Side-chain replacements in a minibinder against a bacterial U32 peptidase domain

The binder covers a patch of strands and loops, rich in histidine, on a bacterial protein containing a peptidase family U32 C-terminal domain. The binder itself is a helical protein of 90 residues.

Target sequence: MIMADKKVGKVSHYYNHLGVAIIEVKSPFSVGDTLKFVKHGTGEELFQQAISSIQEEHKQLEKAAKGQSVGVKVDKIVHEGVEVYKI

Starting binder sequence: MSDEEAAELLYEILKELEREFKEGGLGPSRAHELAVRRMRRIAKRIGIDAKALRRAAELIKKKRPDDLPALIHANTLFNAADAIEEAERQ

Predicted structure:
Amino acid sequence: MIMADKKVGKVSHYYNHLGVAIIEVKSPFSVGDTLKFVKHGTGEELFQQAISSIQEEHKQLEKAAKGQSVGVKVDKIVHEGVEVYKI
Amino acid sequence: MSDEEAAELLYEILKELEREFKEGGLGPSRAHELAVRRMRRIAKRIGIDAKALRRAAELIKKKRPDDLPALIHANTLFNAADAIEEAERQ
């Protein structure tokens, strides 16, 4: 049985000079996981990226949990509404 | 004023704006957009040019490199500087 990629969240904002996406977390993910960023509405895959850091407020996290808003450094621009999957 | 004094002043203003926008129920995208506009106007009023805004943003990042709220404030200042420079080309 082939398991579908699990949706872990949605981008709520992107800070262009930082290269940081704010992700509203719906399912856990960790530093080292590869995330897939998908265009809102169409399902088009934009890119995949291994995650090297997760920040919340004043601290670095090893793991993002459901209900958190976290900053994740991304290599490419992501717009508000982009959906995020763990692969 | 010195770059350090400008960075500290602008950082305090940005913290206050963040409080106001959060209390006003604004989401992060709208709050950031309004913060950029406000900082652009404040910079003009107090005589801080785009280059000084960028220097202040760099100092904020350097002083607080692991503090996401501070980094977001620096992003606001960079965007304000970009907007000022774009307007000067018009």

At the start, the binder's second helix lies against the target's Ser12, His13, Tyr15 and Glu80. Its fourth helix runs along the target's Tyr15 and the loop of Asn16, His17 and Leu18, while the beginning of that helix and the loop before it meet the target's Glu57 and His58.

All structures and effects here are a model's predictions, plausible but untested by experiment. Each step is made on the best design so far and compared with it, and replacements are carried forward only if predicted binding improves. The replaced residues are always the binder's.

What does isoleucine in place of Leu71 do?

Result: Predicted binding is greatly reduced. Leu71, in the fourth helix, rests against the target's Leu18. Isoleucine keeps that contact and adds the target's Val20, and new contacts appear elsewhere, so the contacts do not explain the loss. Its branching close to the backbone may suit the helix less well.

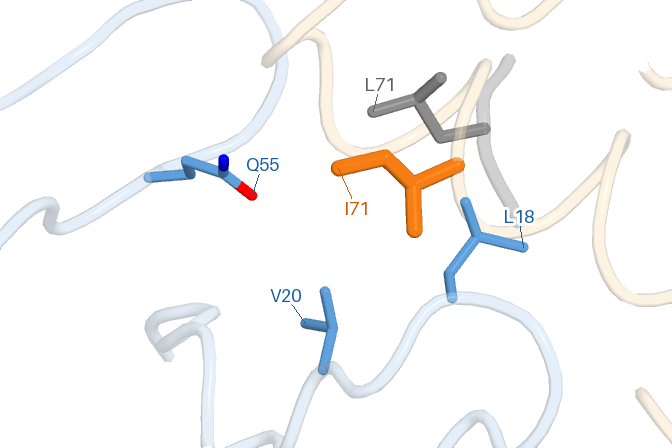
Isoleucine in place of Leu71 near the target's Leu18, Val20 and Gln55, with the old side chain gray, the new one orange and target residues blue. Here and below, any dashes link polar atoms that lie close in one sampled model; the description keeps to bonds found in a majority of the models.

What about valine in place of Arg54, with asparagine in place of Asp67?

Result: The predicted effect is strongly negative. Arg54, in the third helix, only grazes the target's His17, and valine makes no lasting contact. In the loop, Asn67 keeps aspartate's hydrogen bond to the target's His58 but no longer packs against it. Either replacement could be responsible.

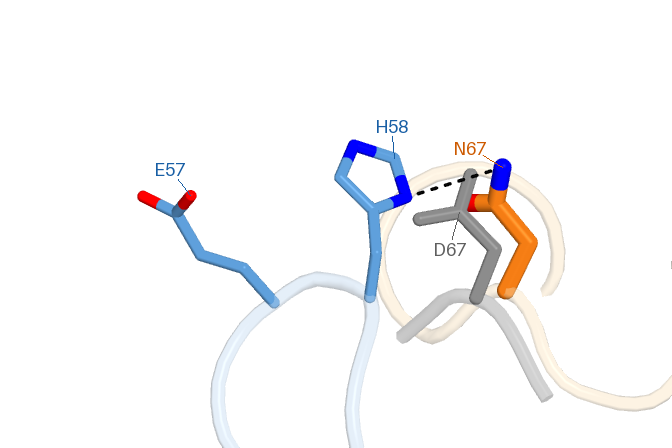
Asparagine in place of Asp67, with the target's Glu57 and His58.

How does the design fare with phenylalanine in place of His32 and isoleucine in place of Leu68?

Result: The pair is predicted to destabilize the complex severely. His32, in the second helix, lies against the target's Tyr15, and Leu68, in the fourth, forms a backbone-to-backbone hydrogen bond with the target's Glu57. The model cannot place the altered binder reliably, so its contacts are unknown.

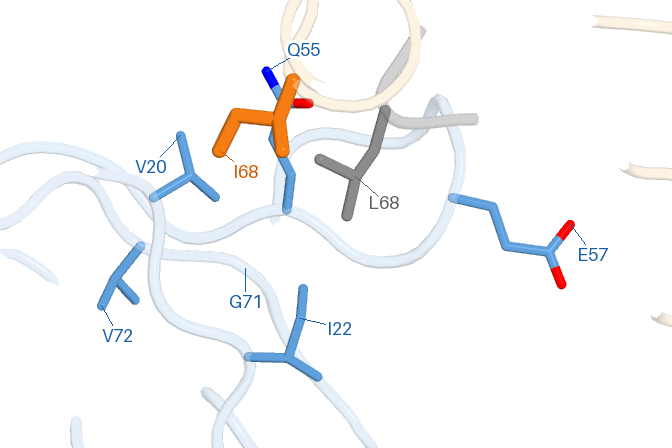
Isoleucine in place of Leu68, with target residues including Val20, Ile22, Gln55 and Glu57.

What happens with aspartate in place of Leu68?

Result: Predicted binding is sharply reduced, and no trustworthy arrangement of the complex emerges. Leucine's hydrogen bond uses only its backbone, yet the side chain evidently matters. Aspartate may be unwelcome because it brings negative charge near the target's Glu57 and nonpolar Val20.

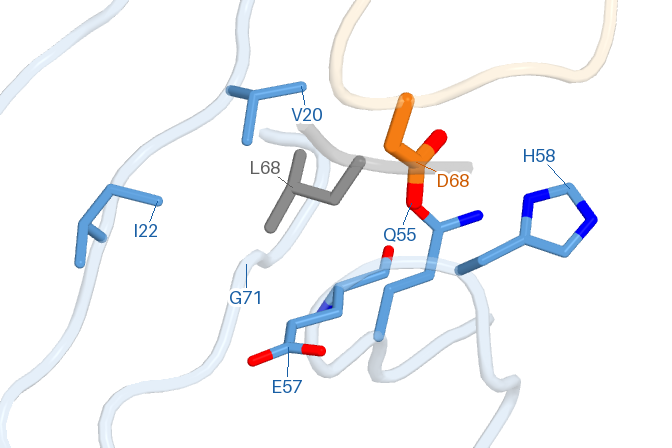
Aspartate in place of Leu68, with target residues including Val20, Ile22 and Glu57.

What is the effect of methionine in place of Asp66?

Result: Predicted binding is essentially unchanged, so Asp66 stays. This loop residue only brushes the target's Gln55 and the stretch from Glu57 to Gln60. Methionine brings a backbone hydrogen bond to the target's Gln55 without a net gain, which suggests that aspartate's charge is dispensable here.

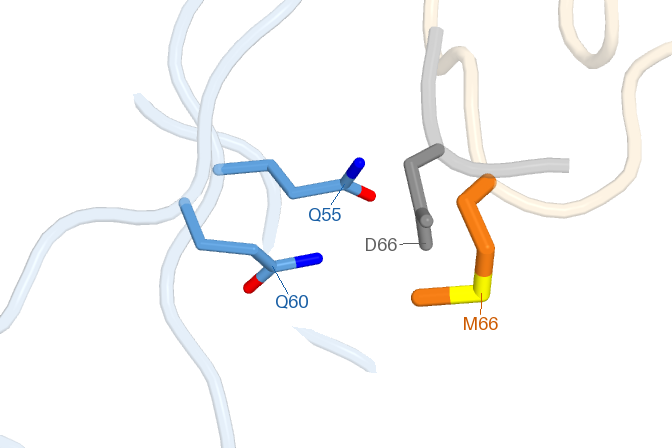
Methionine in place of Asp66, with the target's Gln55 and Gln60.

What follows from alanine in place of Ser29?

Result: The predicted effect is large and negative. Ser29, in the second helix, hydrogen-bonds to the target's His13 and Glu80 and to the backbone of its Ser12. Alanine merely leans on His13, and the binder's Pro28 loses its own contact with that histidine. The missing hydroxyl is the likely cause.

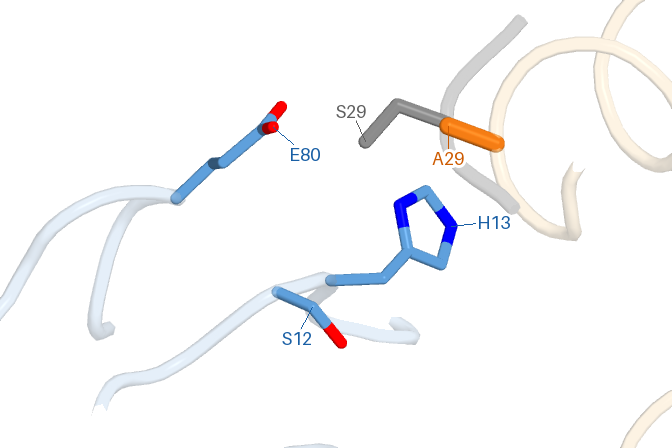
Alanine in place of Ser29, with the target's Ser12, His13 and Glu80.

What does glutamine in place of Asp82 do?

Result: This replacement is predicted to destabilize the complex greatly. Asp82, in the fourth helix, hydrogen-bonds to the target's His17, whereas with glutamine the binder's position becomes uncertain. Glutamine can form hydrogen bonds too, but it is longer and neutral, so the histidine may need a short, charged partner.

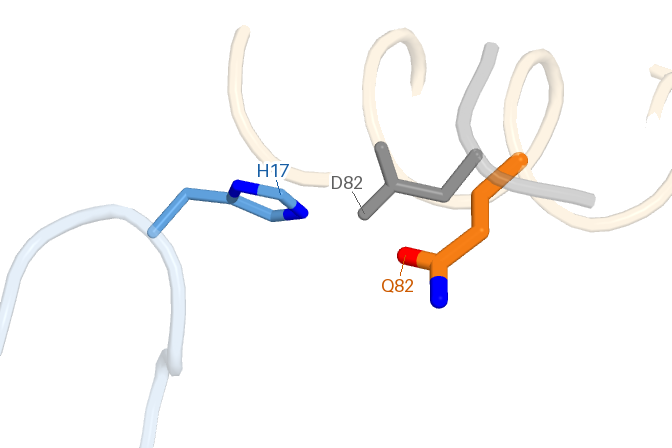
Glutamine in place of Asp82, with the target's His17.

How does proline in place of Ser29 fare?

Result: Predicted binding is reduced. Like alanine, proline touches the target's His13 but gives up serine's hydrogen bonds, and the binder's Pro28 again loses its contact. The loss is smaller than with alanine, for reasons the contacts do not show, but both point to the value of the hydroxyl.

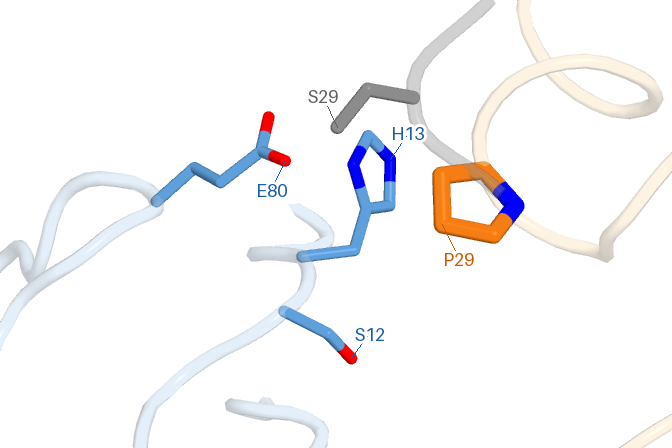
Proline in place of Ser29, with the target's Ser12, His13 and Glu80.

What about glutamine in place of both Pro69 and Asp82?

Result: The predicted effect is strongly negative. Pro69, early in the fourth helix, sits against the target's Glu57 and His58, and Asp82 bonds to its His17. The new design has no dependable placement. Since Gln82 does similar harm alone, this step says little about position 69.

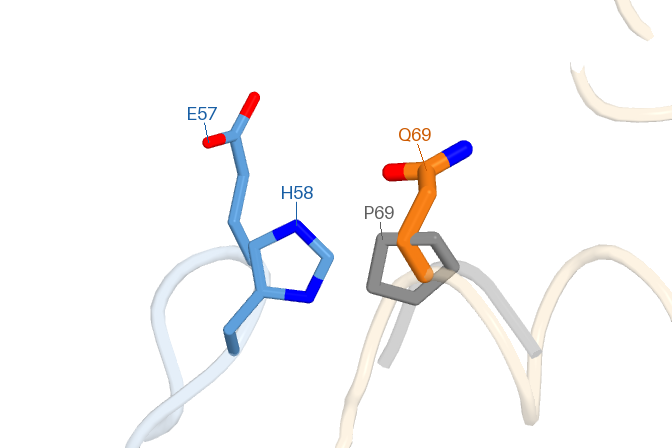
Glutamine in place of Pro69, with the target's Glu57 and His58.

What happens with isoleucine in place of Asp67 and alanine in place of Phe78?

Result: Predicted binding is much reduced. Isoleucine cannot make aspartate's side-chain hydrogen bond to the target's His58 and only skims that loop. In the fourth helix, alanine still meets the target's His17, but offers far less surface than phenylalanine. Both changes may contribute.

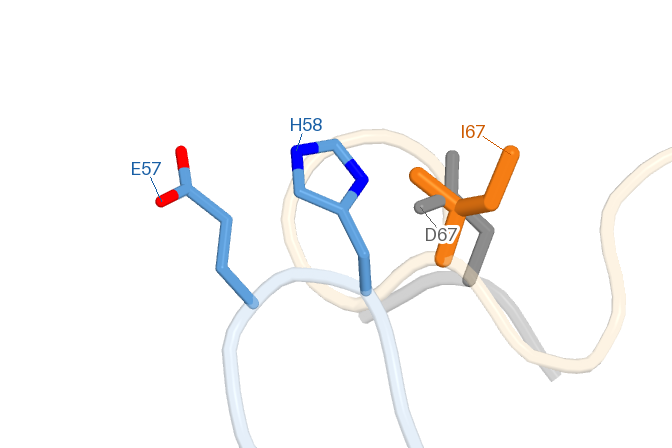
Isoleucine in place of Asp67, with the target's Glu57 and His58.

What comes of glutamine in place of Arg54, with asparagine in place of Pro69?

Result: Together they are predicted to destabilize the complex substantially. Gln54 loses arginine's faint touch on the target's His17. Asn69 keeps proline's packing on the target's His58 but not on Glu57, and the binder's Asn75 loses its hydrogen bond to the target's Asn16. The disturbance seems to spread along the helix.

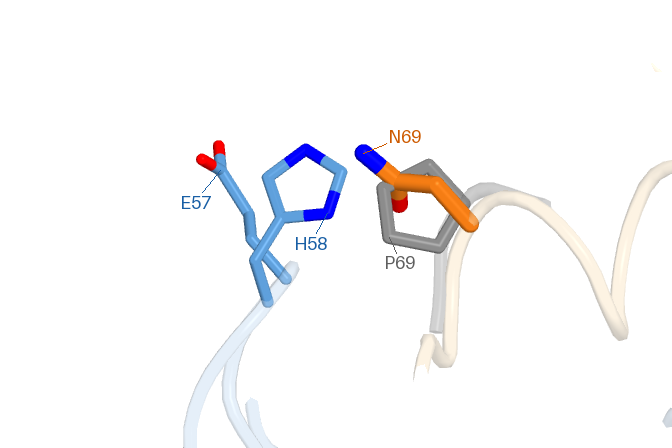
Asparagine in place of Pro69, with the target's Glu57 and His58.

What does threonine in place of Asp66 do?

Result: The predicted effect is negative. Threonine is as loosely engaged as aspartate, just reaching the target's Gln55 and Gln60, and the binder's Lys22 even gains a salt bridge to the target's Glu57. The contacts leave the loss unexplained. As methionine is tolerated, threonine's branched shape may strain the loop.

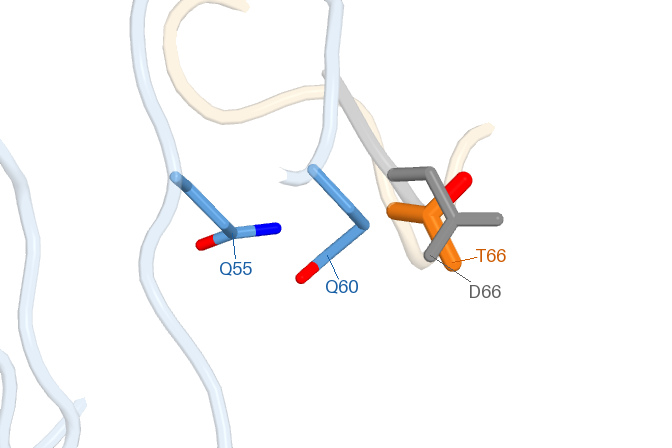
Threonine in place of Asp66, with the target's Gln55 and Gln60.

How does the design fare with glutamine in place of Pro28 and lysine in place of Pro69?

Result: Predicted binding is reduced. In the second helix, Gln28 trades proline's contact with the target's His13 for one with its Ile22. Lys69 keeps proline's packing and adds a salt bridge and a backbone hydrogen bond to the target's Glu57, which the binder's Leu68 now also leans on. Removing two rigid prolines may cost more than these contacts return.

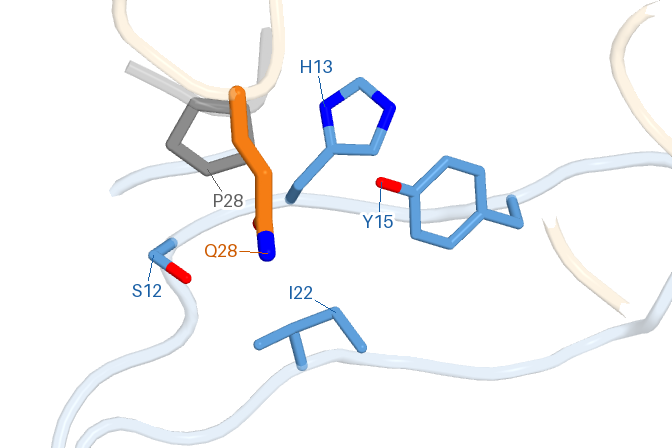
Glutamine in place of Pro28, with target residues including His13 and Ile22.

What about tyrosine in place of Pro69, with glutamate in place of Asn75?

Result: The predicted effect is heavily negative. Tyr69 keeps proline's packing and adds a backbone hydrogen bond to the target's Glu57. Asn75, in the fourth helix, nestles against the target's Tyr15, His17 and Leu18, bonding to Asn16 and the loop's backbone. Glutamate keeps most of this but bonds to Asn16 only through that residue's backbone. The binder's Asn79 also loses its bond to Asn16, and Pro28 its contact with the target's His13. Glutamate's inability to donate a side-chain hydrogen bond may matter, though tyrosine could share the blame.

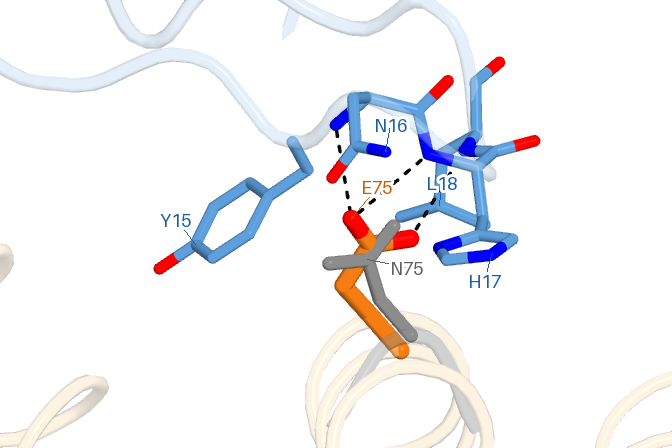
Glutamate in place of Asn75, with the target's Tyr15, Asn16, His17 and Leu18.

What follows from glutamate in place of Leu71 and alanine in place of Asp82?

Result: Predicted binding is drastically reduced, and the model is unsure where the binder sits. A charged side chain replaces the nonpolar partner of the target's Leu18, and alanine removes the group that bonds to its His17. Either could plausibly be enough.

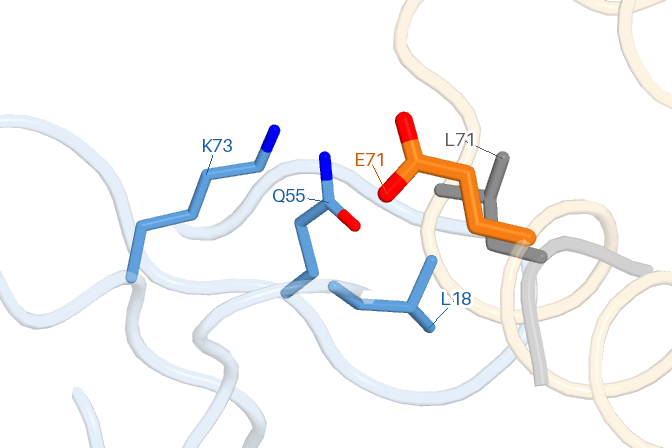
Glutamate in place of Leu71, with the target's Leu18, Gln55 and Lys73.

What is the effect of leucine in place of Asp66, with methionine in place of Leu68?

Result: The pair is predicted to destabilize the complex. Leu66 exchanges aspartate's glancing contacts for a backbone hydrogen bond to the target's Gln55. Met68 keeps the backbone bond to the target's Glu57 and adds packing against it, Val20 and Gln55. These added contacts do not account for the loss.

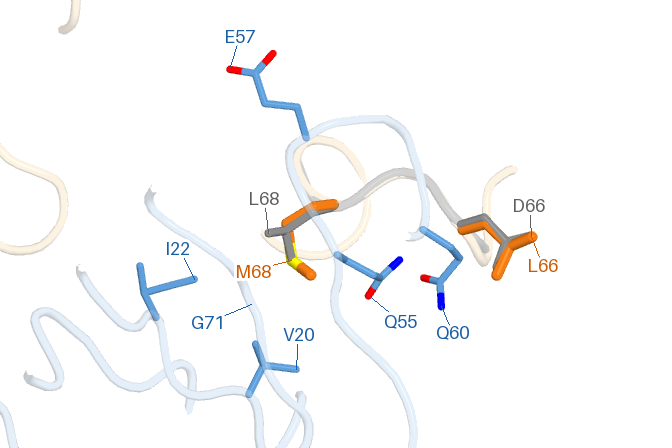
Methionine in place of Leu68 and leucine in place of Asp66, with target residues including Val20, Gln55 and Glu57.

What happens with leucine in place of Pro28 and tyrosine in place of His73?

Result: Predicted binding is improved, and this becomes the best design so far. Leu28 keeps proline's contact with the target's His13 and also reaches its Ile22, a natural nonpolar partner. Position 73, in the fourth helix, has no steady target contact before or after. The binder's Lys22 gains a salt bridge to the target's Glu57, and its Leu68 settles against the same residue. Leu28 offers the more visible explanation, but tyrosine may help indirectly.

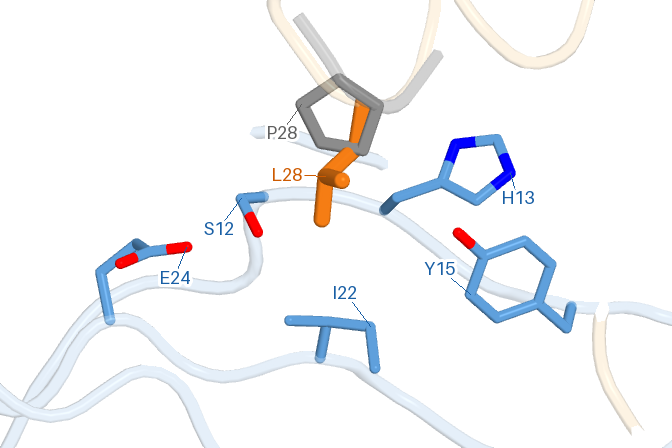
Leucine in place of Pro28, with target residues including His13, Tyr15 and Ile22.

What does leucine in place of Phe78 do?

Result: The predicted effect is positive, and Leu78 joins Leu28 and Tyr73 in the best design so far. Both old and new side chains lie against the target's His17, so the contacts alone do not explain the gain. Leucine may fit more comfortably than the rigid ring while covering more than alanine would.

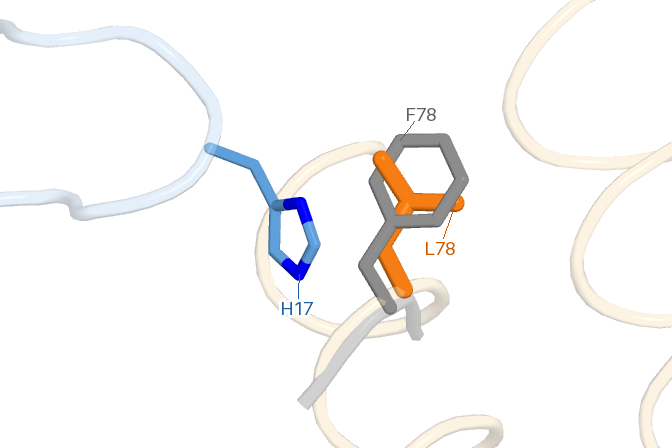
Leucine in place of Phe78, with the target's His17.

How does glycine in place of Leu28 fare?

Result: Predicted binding is reduced, so Leu28 stays. With no side chain, glycine loses the contacts with the target's His13 and Ile22, and it may also loosen the helix. This supports a real contribution from leucine, although it does not separate Leu28 from Tyr73 in the earlier gain.

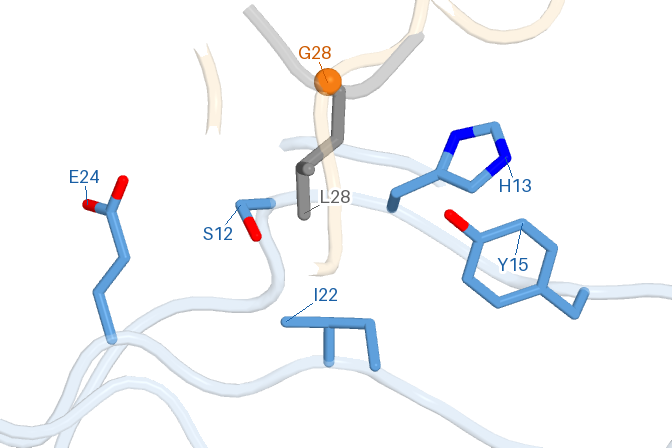
Glycine in place of Leu28, with target residues including His13 and Ile22.

The best design overall carries Leu28, Tyr73 and Leu78. Its predicted binding is improved over the start, and its interface is modelled with confidence.

Final binder sequence: MSDEEAAELLYEILKELEREFKEGGLGLSRAHELAVRRMRRIAKRIGIDAKALRRAAELIKKKRPDDLPALIYANTLLNAADAIEEAERQ

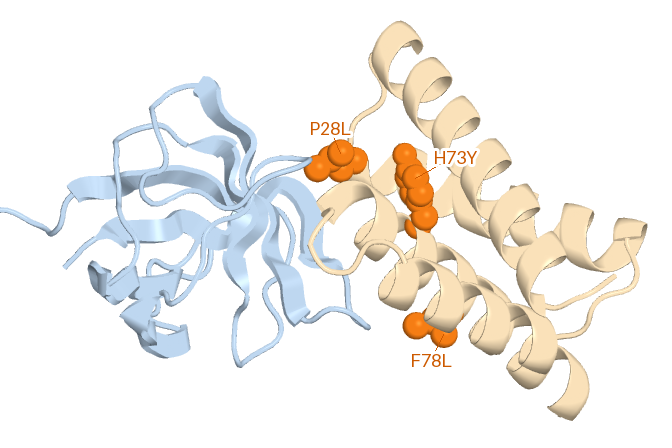
The whole final complex, with the target pale blue, the binder pale orange and side chains that differ from the start as orange spheres.

Against this target, the predictions favor well-placed polar side chains flanked by nonpolar ones of moderate size. On the binder's second helix, they favor a serine hydroxyl at 29 for the target's His13 and Glu80, with leucine at 28 spanning its His13 and Ile22. On the fourth helix, they favor aspartate at 82 and leucine at 78 for the target's His17, and leucine at 71 for its Leu18. The binder's Asn75 and Asn79 hydrogen-bond to that same loop, and its His32 and Ile72 cover the target's Tyr15, though none of these four is tested alone.

At the target's Glu57 and His58, the favored design keeps the binder's Asp67, Leu68 and Pro69, with a salt bridge from its Lys22. Only position 68 among these is tested by itself. The predictions argue against removing the hydroxyl at 29 or the carboxylate at 82, and against glycine at 28, threonine at 66, aspartate at 68 and isoleucine at 71. Extra contacts are not enough on their own, since several designs gain them while predicted binding is reduced.